Designing a minibinder against signal recognition particle 19 kDa protein

The target is signal recognition particle 19 kDa protein from a Thermoplasmata archaeon.

Target sequence: MVGARDGYFILYPQYFDSRISRGEGRRVPREMAVKRPNAIDVFHAAQTAGFDPELDPDSHHPAFWFHKAGRVLISIDNVDGTKAGLIRVIARYMKK

Starting binder: NEDEDDYEDDDERSRRARRRERRMYSRLIRHFARAGLISRRQARRFLRRMRRARYIDEMWDIMADLAYYLGPSPEVRREAQEFADALQ

Backbone model:
């Protein structure tokens, strides 16, 4: 699934947040999640995983000003697999 | 460490959050169409996707696509802010 920019997967820090439900945006099991992740945490995890991420701290979040938490963009060309697979790989690097 | 993910998607809190977000985003899409910032055809496409979304993050992806389509013009920013002000 492609996010707002063609050619990129868009990753929100909420995907990895152990304090919210799947219905509220979490996309990994709680045991793979961390408390209150931010976009910088996701960026560093993706960088360590080797995906060459771009950090977008912009106030122009896709839900506009409602979700000013920032996000991370990863070129689809750098990912051999699905967005769901990418999220699980990054989650492993979110855990220290 | 039970498989809480399956049961969380069905609980009342999660269902309320999904309904609230879907309604809000659908209203915003219609607002942009009424303001002439997207065509009626495009609005129908975004609204159809919004109706089919199962999770909040799918709704965020739809709004990200909308934001990319619109671009960061002052008019788009103004209309989005007016909508947000009307919610509160």
């Amino acid at each position: 699934m492609v996010g707002a920019r063609d050619g990129y997967f868009i990753l929100y820090p909420q995907y990895f947040d152990s304090r919210i439900s799947r219905g509220e945006g979490r996309r990994v099991p709680r045991e793979m999640a961390v408390k209150r992740p931010n976009a910088i945490d996701v960026f560093h995890a993706a960088q360590t995983a080797g995906f060459d991420p771009e950090l977008d701290p912009d106030s122009h979040h896709p839900a506009f000003w409602f979700h000013k938490a920032g996000r991370v963009l990863i070129s689809i060309d750098n990912v051999d697999g699905t967005k769901a697979g990418l999220i699980r790989v990054i989650a492993r690097y979110m855990k220290k | 460490n039970e498989d809480e993910d399956d049961y969380e998607d069905d609980d009342e809190r999660s269902r309320r959050a999904r309904r609230r977000e879907r309604r809000m985003y659908s209203r915003l899409i219609r607002h942009f169409a009424r303001a002439g910032l997207i065509s009626r055809r495009q609005a129908r496409r975004f609204l159809r996707r919004m109706r089919r979304a199962r999770y909040i993050d799918e709704m965020w992806d739809i709004m990200a696509d909308l934001a990319y389509y619109l671009g960061p013009s002052p008019e788009v920013r103004r209309e989005a802010q007016e909508f947000a002000d009307a919610l509160q």

Every structure and binding effect here, however believable, is computed rather than measured.

1. We begin by changing the binder's Asp5 to Leu and Asp57 to Met. Asp5, in a loop, only grazes the target's Arg22, while Asp57, in helix 3, rests against target Tyr15 and forms a salt bridge with Arg27. The candidate ranks worse, so the starting binder remains our working design. No reliable complex is predicted. Losing the salt bridge is a plausible cause, though the two mutations cannot be separated.

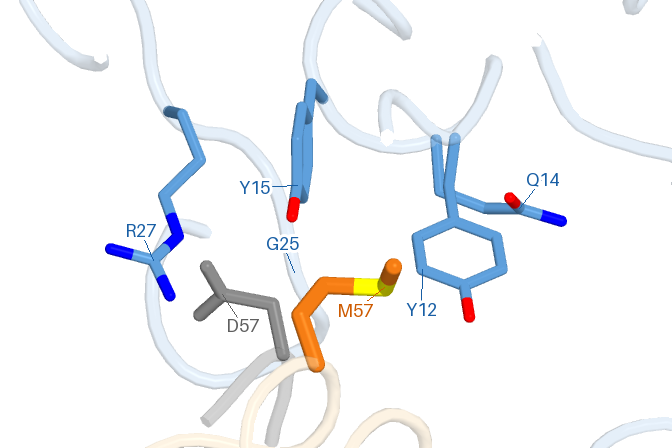
Asp57 to Met near target Tyr15 and Arg27, with the old side chain gray, the new one orange and target residues blue. Here and below, any dashes link polar atoms that lie close in one sampled model; the discussion ignores those that don't recur across predictions.

2. Next comes Arg18 to Gln, in helix 1, where the arginine just brushes target Gly23. This ranks better and becomes the working design. Gln18 settles against Gly23 and the binder shifts: its Tyr55 meets Gly23, its Ile56 makes a backbone-to-backbone hydrogen bond there, and its Asp57 pairs with target Arg22. A smaller side chain may let this stretch of the target sit closer.

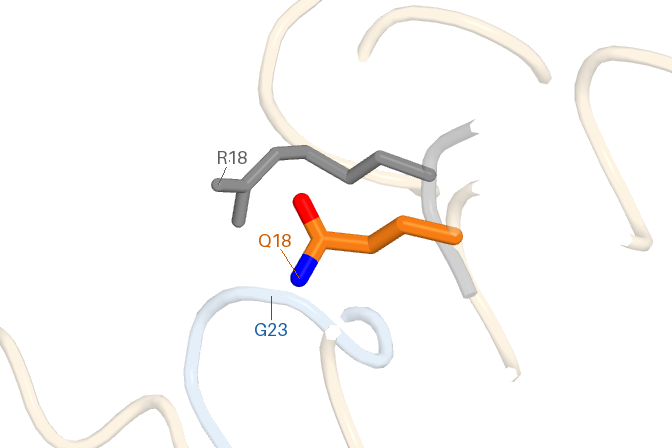
Arg18 to Gln beside target Gly23.

3. In helix 4, we change Arg77 to Glu. The arginine has only a glancing contact with target Pro62. The ranking is about level, and we keep arginine. Glu77 does lean on Pro62, but proline offers no charged partner, which may be why reversing the charge matters so little.

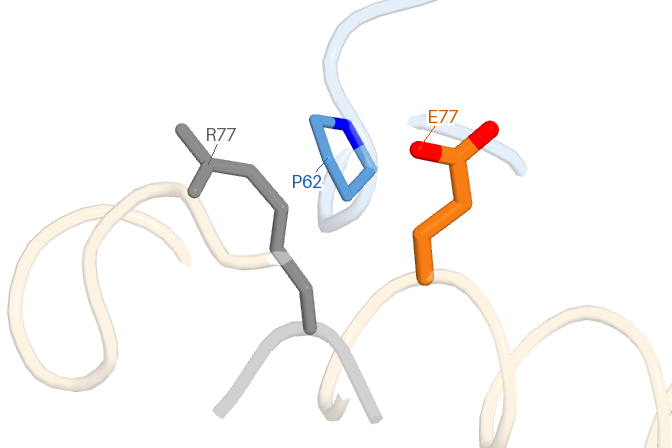
Arg77 to Glu beside target Pro62.

4. Now take two loop mutations, Asp6 to Glu and Asp9 to Gly. The binder's Asp6 hardly reaches target Arg26. Asp9 lies against target Ser21, hydrogen-bonds to the Arg22 backbone and forms salt bridges with Arg26 and Arg30. The pair ranks worse and is dropped. Glu6 finds no lasting partner and Gly9 merely skims target Gly23, although binder Ala17 now meets target Glu24. Removing the carboxylate from between those arginines is the likelier cost.

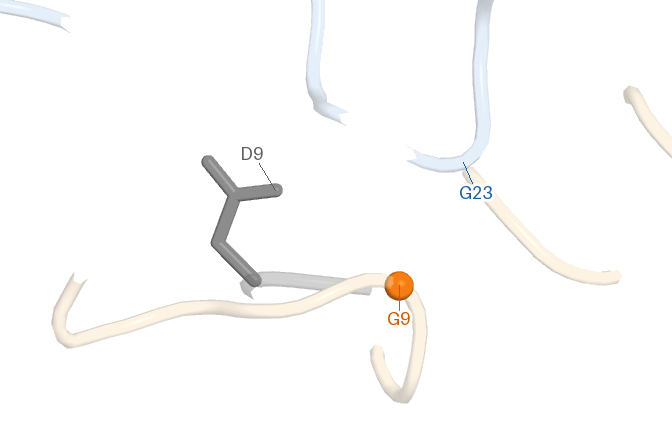
Asp9 to Gly near target Gly23, with the old binder superimposed on the new pose.

5. Back in helix 1, we try Arg13 to Tyr with Ala17 to Glu. Arg13 makes a salt bridge to target Glu24, which Ala17 touches lightly. The result ranks far worse, and we discard it. The modelling finds no convincing placement for the binder. Together, the mutations remove a positive partner for Glu24 and put a negative charge nearby, so repulsion may contribute.

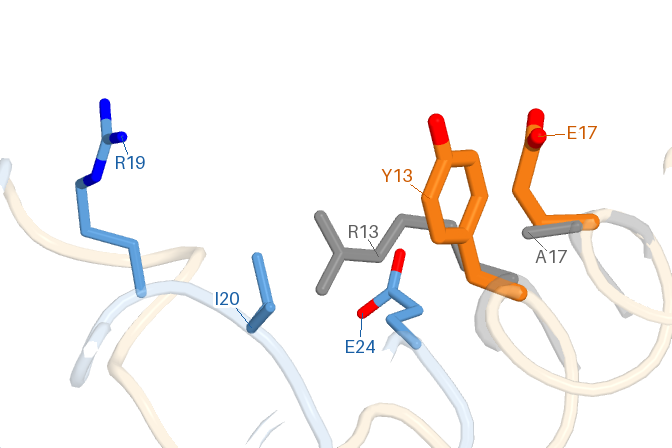
Arg13 to Tyr and Ala17 to Glu near target Arg19, Ile20 and Glu24, with the variant superimposed on the earlier design's pose.

6. What about Tyr55 to Thr? This loop tyrosine lies against target Arg22 and Gly23. The candidate ranks about the same, so tyrosine stays. Thr55 only grazes target Arg27, and the binder moves, giving up the Gly23 contacts of Gln18 and Ile56 and the Asp57 bridge to Arg22. In exchange, binder Ser14, Asp57 and Asp61 hydrogen-bond to the target's Gly23 backbone, Tyr15 and Tyr12, respectively. Gains and losses seem to cancel.

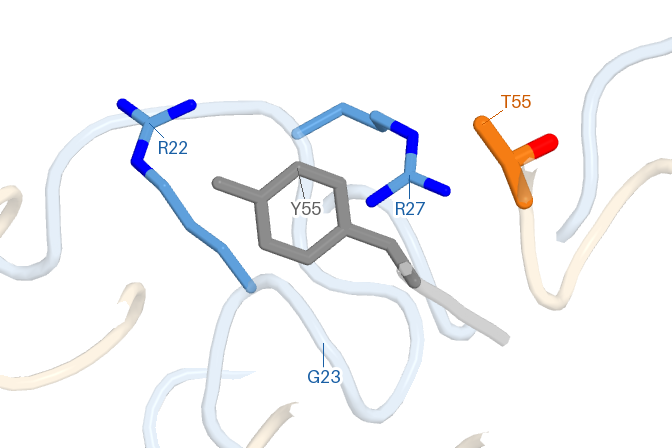
Tyr55 to Thr near target Arg22, Gly23 and Arg27.

7. We turn to Ala67 to Glu in helix 3, where alanine sits against target His61 and Phe64. The candidate ranks better, and we carry it forward. Glu67 forms a salt bridge with Arg71, on a target strand. The longer, acidic side chain probably helps by reaching a charge that alanine cannot use.

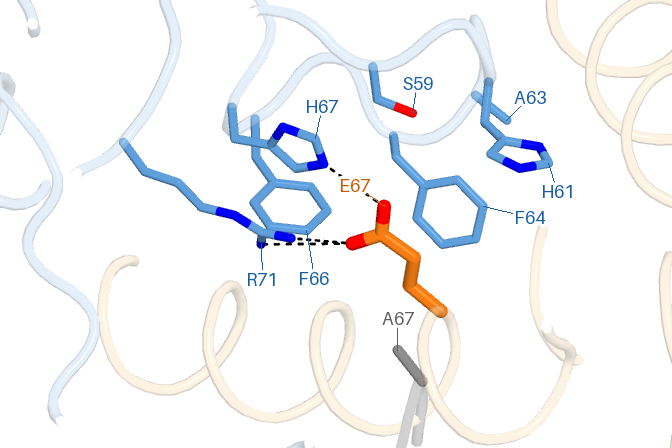
Ala67 to Glu near target His61, Phe64 and Arg71.

8. Staying in helix 3, we combine Asp57 to Thr with Leu70 to Arg. Asp57 bridges to target Arg22 and Arg27, while Leu70 has no consistent contact. This combination ranks far worse and is set aside. No dependable pose emerges. As in candidate 1, losing the acid at 57 is a suspect, but Arg70 also adds positive charge to a binder facing an arginine-rich target.

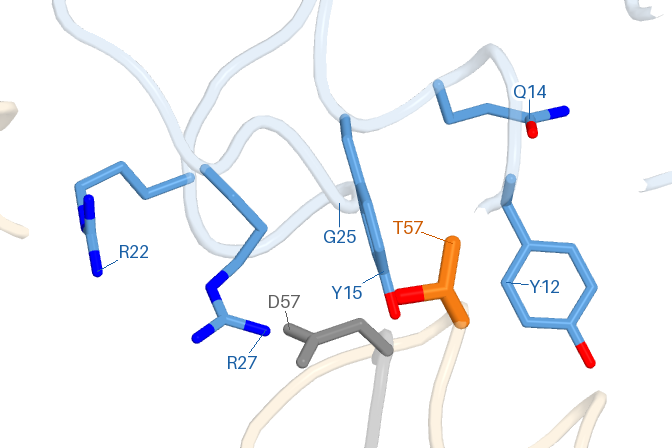
Asp57 to Thr near target Tyr15, Arg22 and Arg27.

9. Here we change Asp10 to Asn and Asp61 to Pro. Asp10, in a loop, has no regular partner, and Asp61, in helix 3, lightly touches target Tyr15 and Lys83. The candidate ranks far worse, leaving the working design unchanged. Its position on the target is uncertain. Such faint contacts explain little, but proline lacks the backbone hydrogen a helix needs and may distort helix 3.

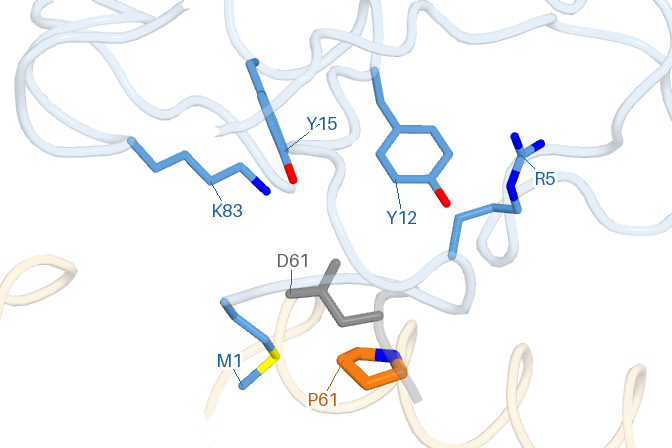
Asp61 to Pro near target Tyr12, Tyr15 and Lys83.

10. Consider Tyr7 to Gln together with Trp60 to Met. The loop tyrosine covers target Arg22, Arg27, Val28 and Pro29, and the helix 3 tryptophan nestles against target Tyr12, Gln14, Tyr15 and Gly25. These mutations rank worse, so both aromatics stay. Gln7 holds no contact, and Met60 reaches only target Tyr12 and Phe64. Binder Glu67 gains a hydrogen bond to the target's His60 backbone, which apparently cannot make up for losing the broad rings.

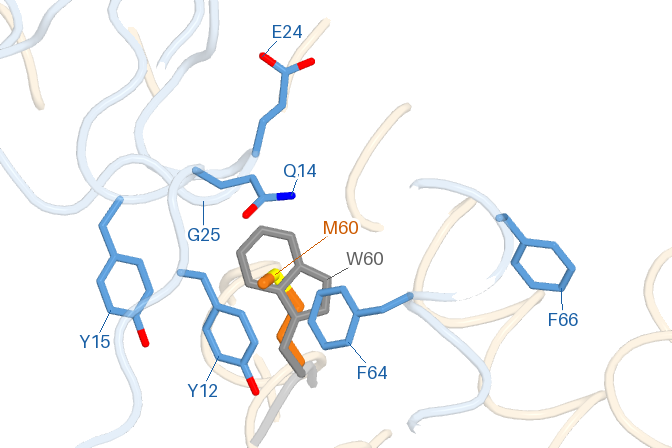
Trp60 to Met among target Tyr12, Gln14, Tyr15, Gly25 and Phe64.

11. We now pair Ile56 to Leu, in helix 3, with Ala80 to Gly, in helix 4. Ile56 touches target Gly23 and Glu24 and shares a backbone hydrogen bond with Gly23; Ala80 rests on target Pro62. The pair ranks better, giving a new working design. Leu56 retains the hydrogen bond and the Glu24 contact, while Gly80 skims target Pro62 and Ala63. Binder Asp10 gains a hydrogen bond to target Ser21, and binder Ser14 meets Glu24. The overall fit may be closer, but neither mutation can claim the credit alone.

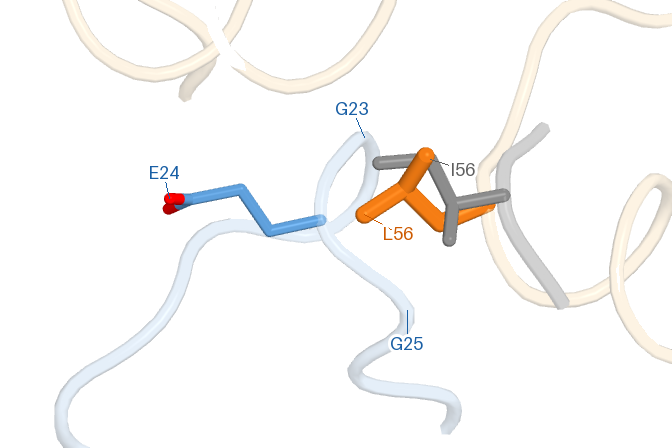
Ile56 to Leu beside target Gly23, Glu24 and Gly25.

12. We revisit the loop with Tyr55 to Trp, the tyrosine still lying against target Arg22 and Gly23. Tryptophan ranks far worse and is not kept. It touches the same residues, and binder Asp6 even gains bonds to target Arg26 and Arg30. However, binder Ser14 leaves target Glu24, and Gln18 leaves Gly23. The larger ring may crowd helix 1 away, though these contacts hardly explain so large a drop.

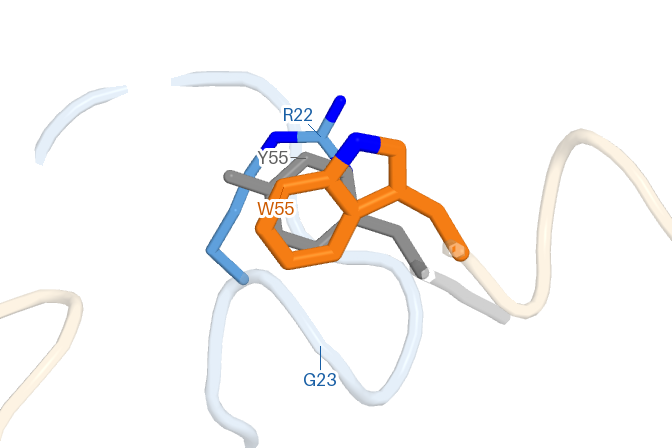
Tyr55 to Trp beside target Arg22 and Gly23.

13. Next are Glu67 to Trp and Gln81 to Asn. Glu67 currently bridges to target Arg5 and Arg71 and touches Phe64, while Gln81, in helix 4, contacts target Pro62. This candidate ranks far worse, so we keep neither. The binder shifts, Trp67 lands on target His61 and Pro62, and the shorter Asn81 loses its hold. Given candidate 7, the lost salt bridges probably account for part of the decline.

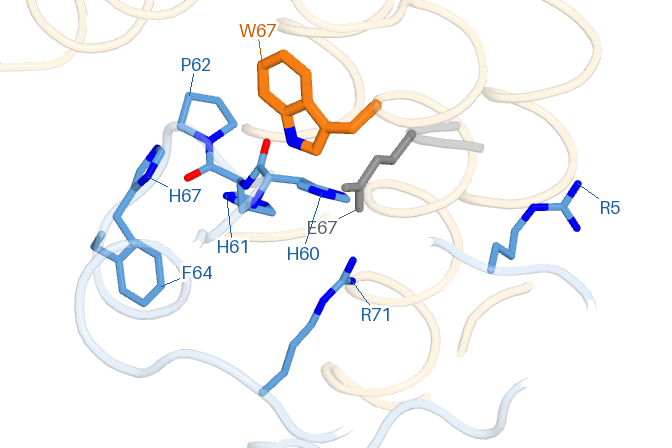
Glu67 to Trp near target Arg5, His61, Pro62 and Arg71.

14. Now we try Tyr55 to Lys, again replacing the ring against target Arg22 and Gly23. Lysine ranks far worse, and tyrosine remains. Lys55 makes no stable contact, and the pose changes. Binder Asp5 and Glu8 pair with target Arg26 and Arg30, but binder Tyr7 leaves Arg22 and Asp10 loses its hydrogen bonds. Since threonine was tolerated earlier, positive charge near the target's arginines is a likelier problem than the missing ring.

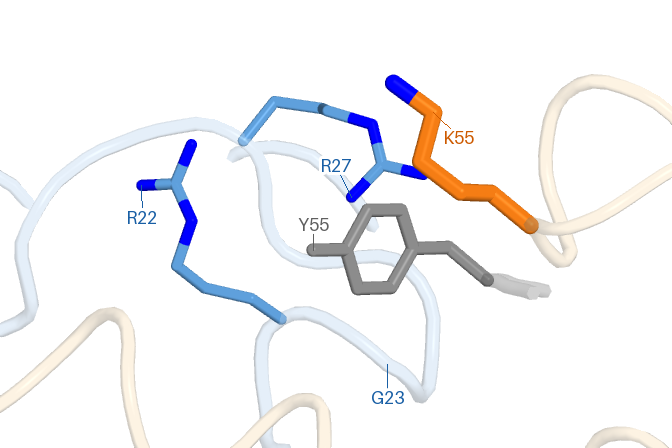
Tyr55 to Lys near target Arg22, Gly23 and Arg27.

15. We change Arg13 to Lys and Leu56 to Arg. Both meet target Glu24, Arg13 through a salt bridge, and Leu56 also bonds to the Gly23 backbone. Together they rank far worse and are dropped. Arg56 preserves leucine's contacts, but Lys13 loses the bridge. Binder Ser14 now hydrogen-bonds to Glu24 and Val76 meets target His61, while binder Tyr68 leaves target Asp6. Lysine may lack arginine's reach, or the added charge at 56 may be unwelcome.

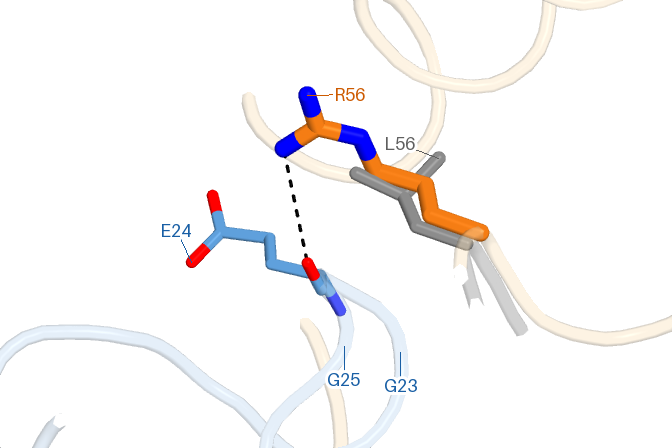
Leu56 to Arg beside target Gly23, Glu24 and Gly25.

16. Take Asp61 to Glu with Arg77 to Trp. Asp61 now has a salt bridge to target Lys83, and Arg77 leans on target Pro62. The candidate ranks better, and both mutations enter the working design. Glu61 reaches target Arg27 as well as Lys83, while Trp77 spreads across target His60, His61 and Pro62. A longer acid and a broad ring each seem to suit their surroundings, though we cannot divide the benefit between them.

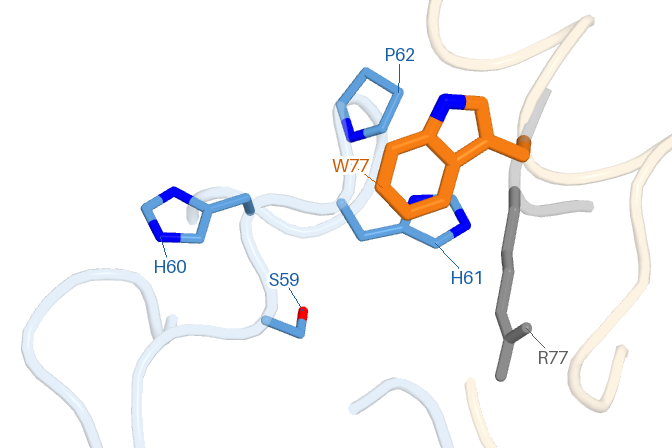
Arg77 to Trp beside target Ser59, His60, His61 and Pro62.

17. In helix 1, we try Gln18 to Lys, where glutamine rests against target Gly23. The ranking hardly moves, so glutamine stays. Lys18 keeps that contact; binder Tyr68 gains target Arg5, while binder Asp9 loses its bond to the Arg22 backbone. Because lysine is also positive, arginine's earlier disadvantage here probably reflects shape more than charge.

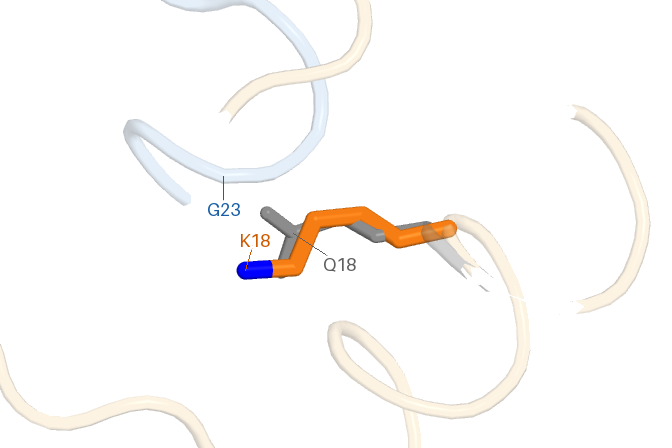
Gln18 to Lys beside target Gly23.

18. We change Tyr68 to Phe in helix 3, where the tyrosine contacts target Ala4 and Asp6. The two rank about equally, and we retain tyrosine. Phe68 keeps only the Asp6 contact, suggesting that the hydroxyl and the contact with Ala4 contribute little.

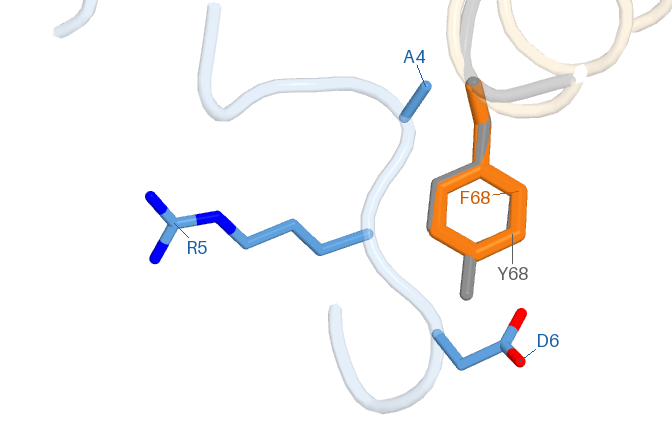
Tyr68 to Phe near target Ala4, Arg5 and Asp6.

The best design overall is candidate 16, which ranks far better than the start and has a confidently predicted interface. It carries Arg18 to Gln, Ile56 to Leu, Asp61 to Glu, Ala67 to Glu, Arg77 to Trp and Ala80 to Gly.

Final binder: NEDEDDYEDDDERSRRAQRRERRMYSRLIRHFARAGLISRRQARRFLRRMRRARYLDEMWEIMADLEYYLGPSPEVWREGQEFADALQ

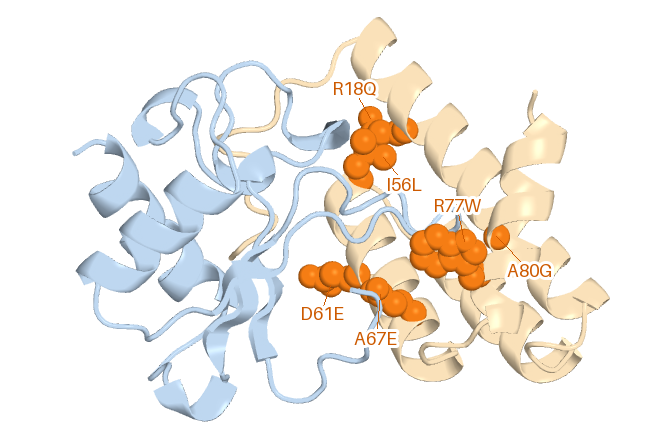
The whole final complex, with the target pale blue, the binder pale orange and side chains that differ from the start as orange spheres.

So what does this target want? The predictions favor acids facing its basic residues: binder Asp9 at Arg26 and Arg30, Asp57 at Arg22 and Arg27, Glu61 at Arg27 and Lys83, and Glu67 at Arg71. The target's Glu24 calls for the opposite charge, supplied by Arg13. Around target Gly23, they favor a close fit from Gln18 or Lys18, Tyr55 and Leu56, with its backbone hydrogen bond.

They also favor broad rings: binder Tyr7 over target Arg27 to Pro29, Trp60 against Tyr12 and Tyr15, and Trp77 over His60 to Pro62. The target's stretch from Ala63 to Phe66 is covered by largely nonpolar binder residues, including Tyr25, Leu28, Phe32, Met63, Val76 and Phe83, whose importance is untested.

The predictions argue against tryptophan or lysine at binder position 55. Less firmly, because those mutations came in pairs, they argue against removing the bridging acids, replacing Arg13, trading away the rings at 7 and 60, or putting proline into helix 3.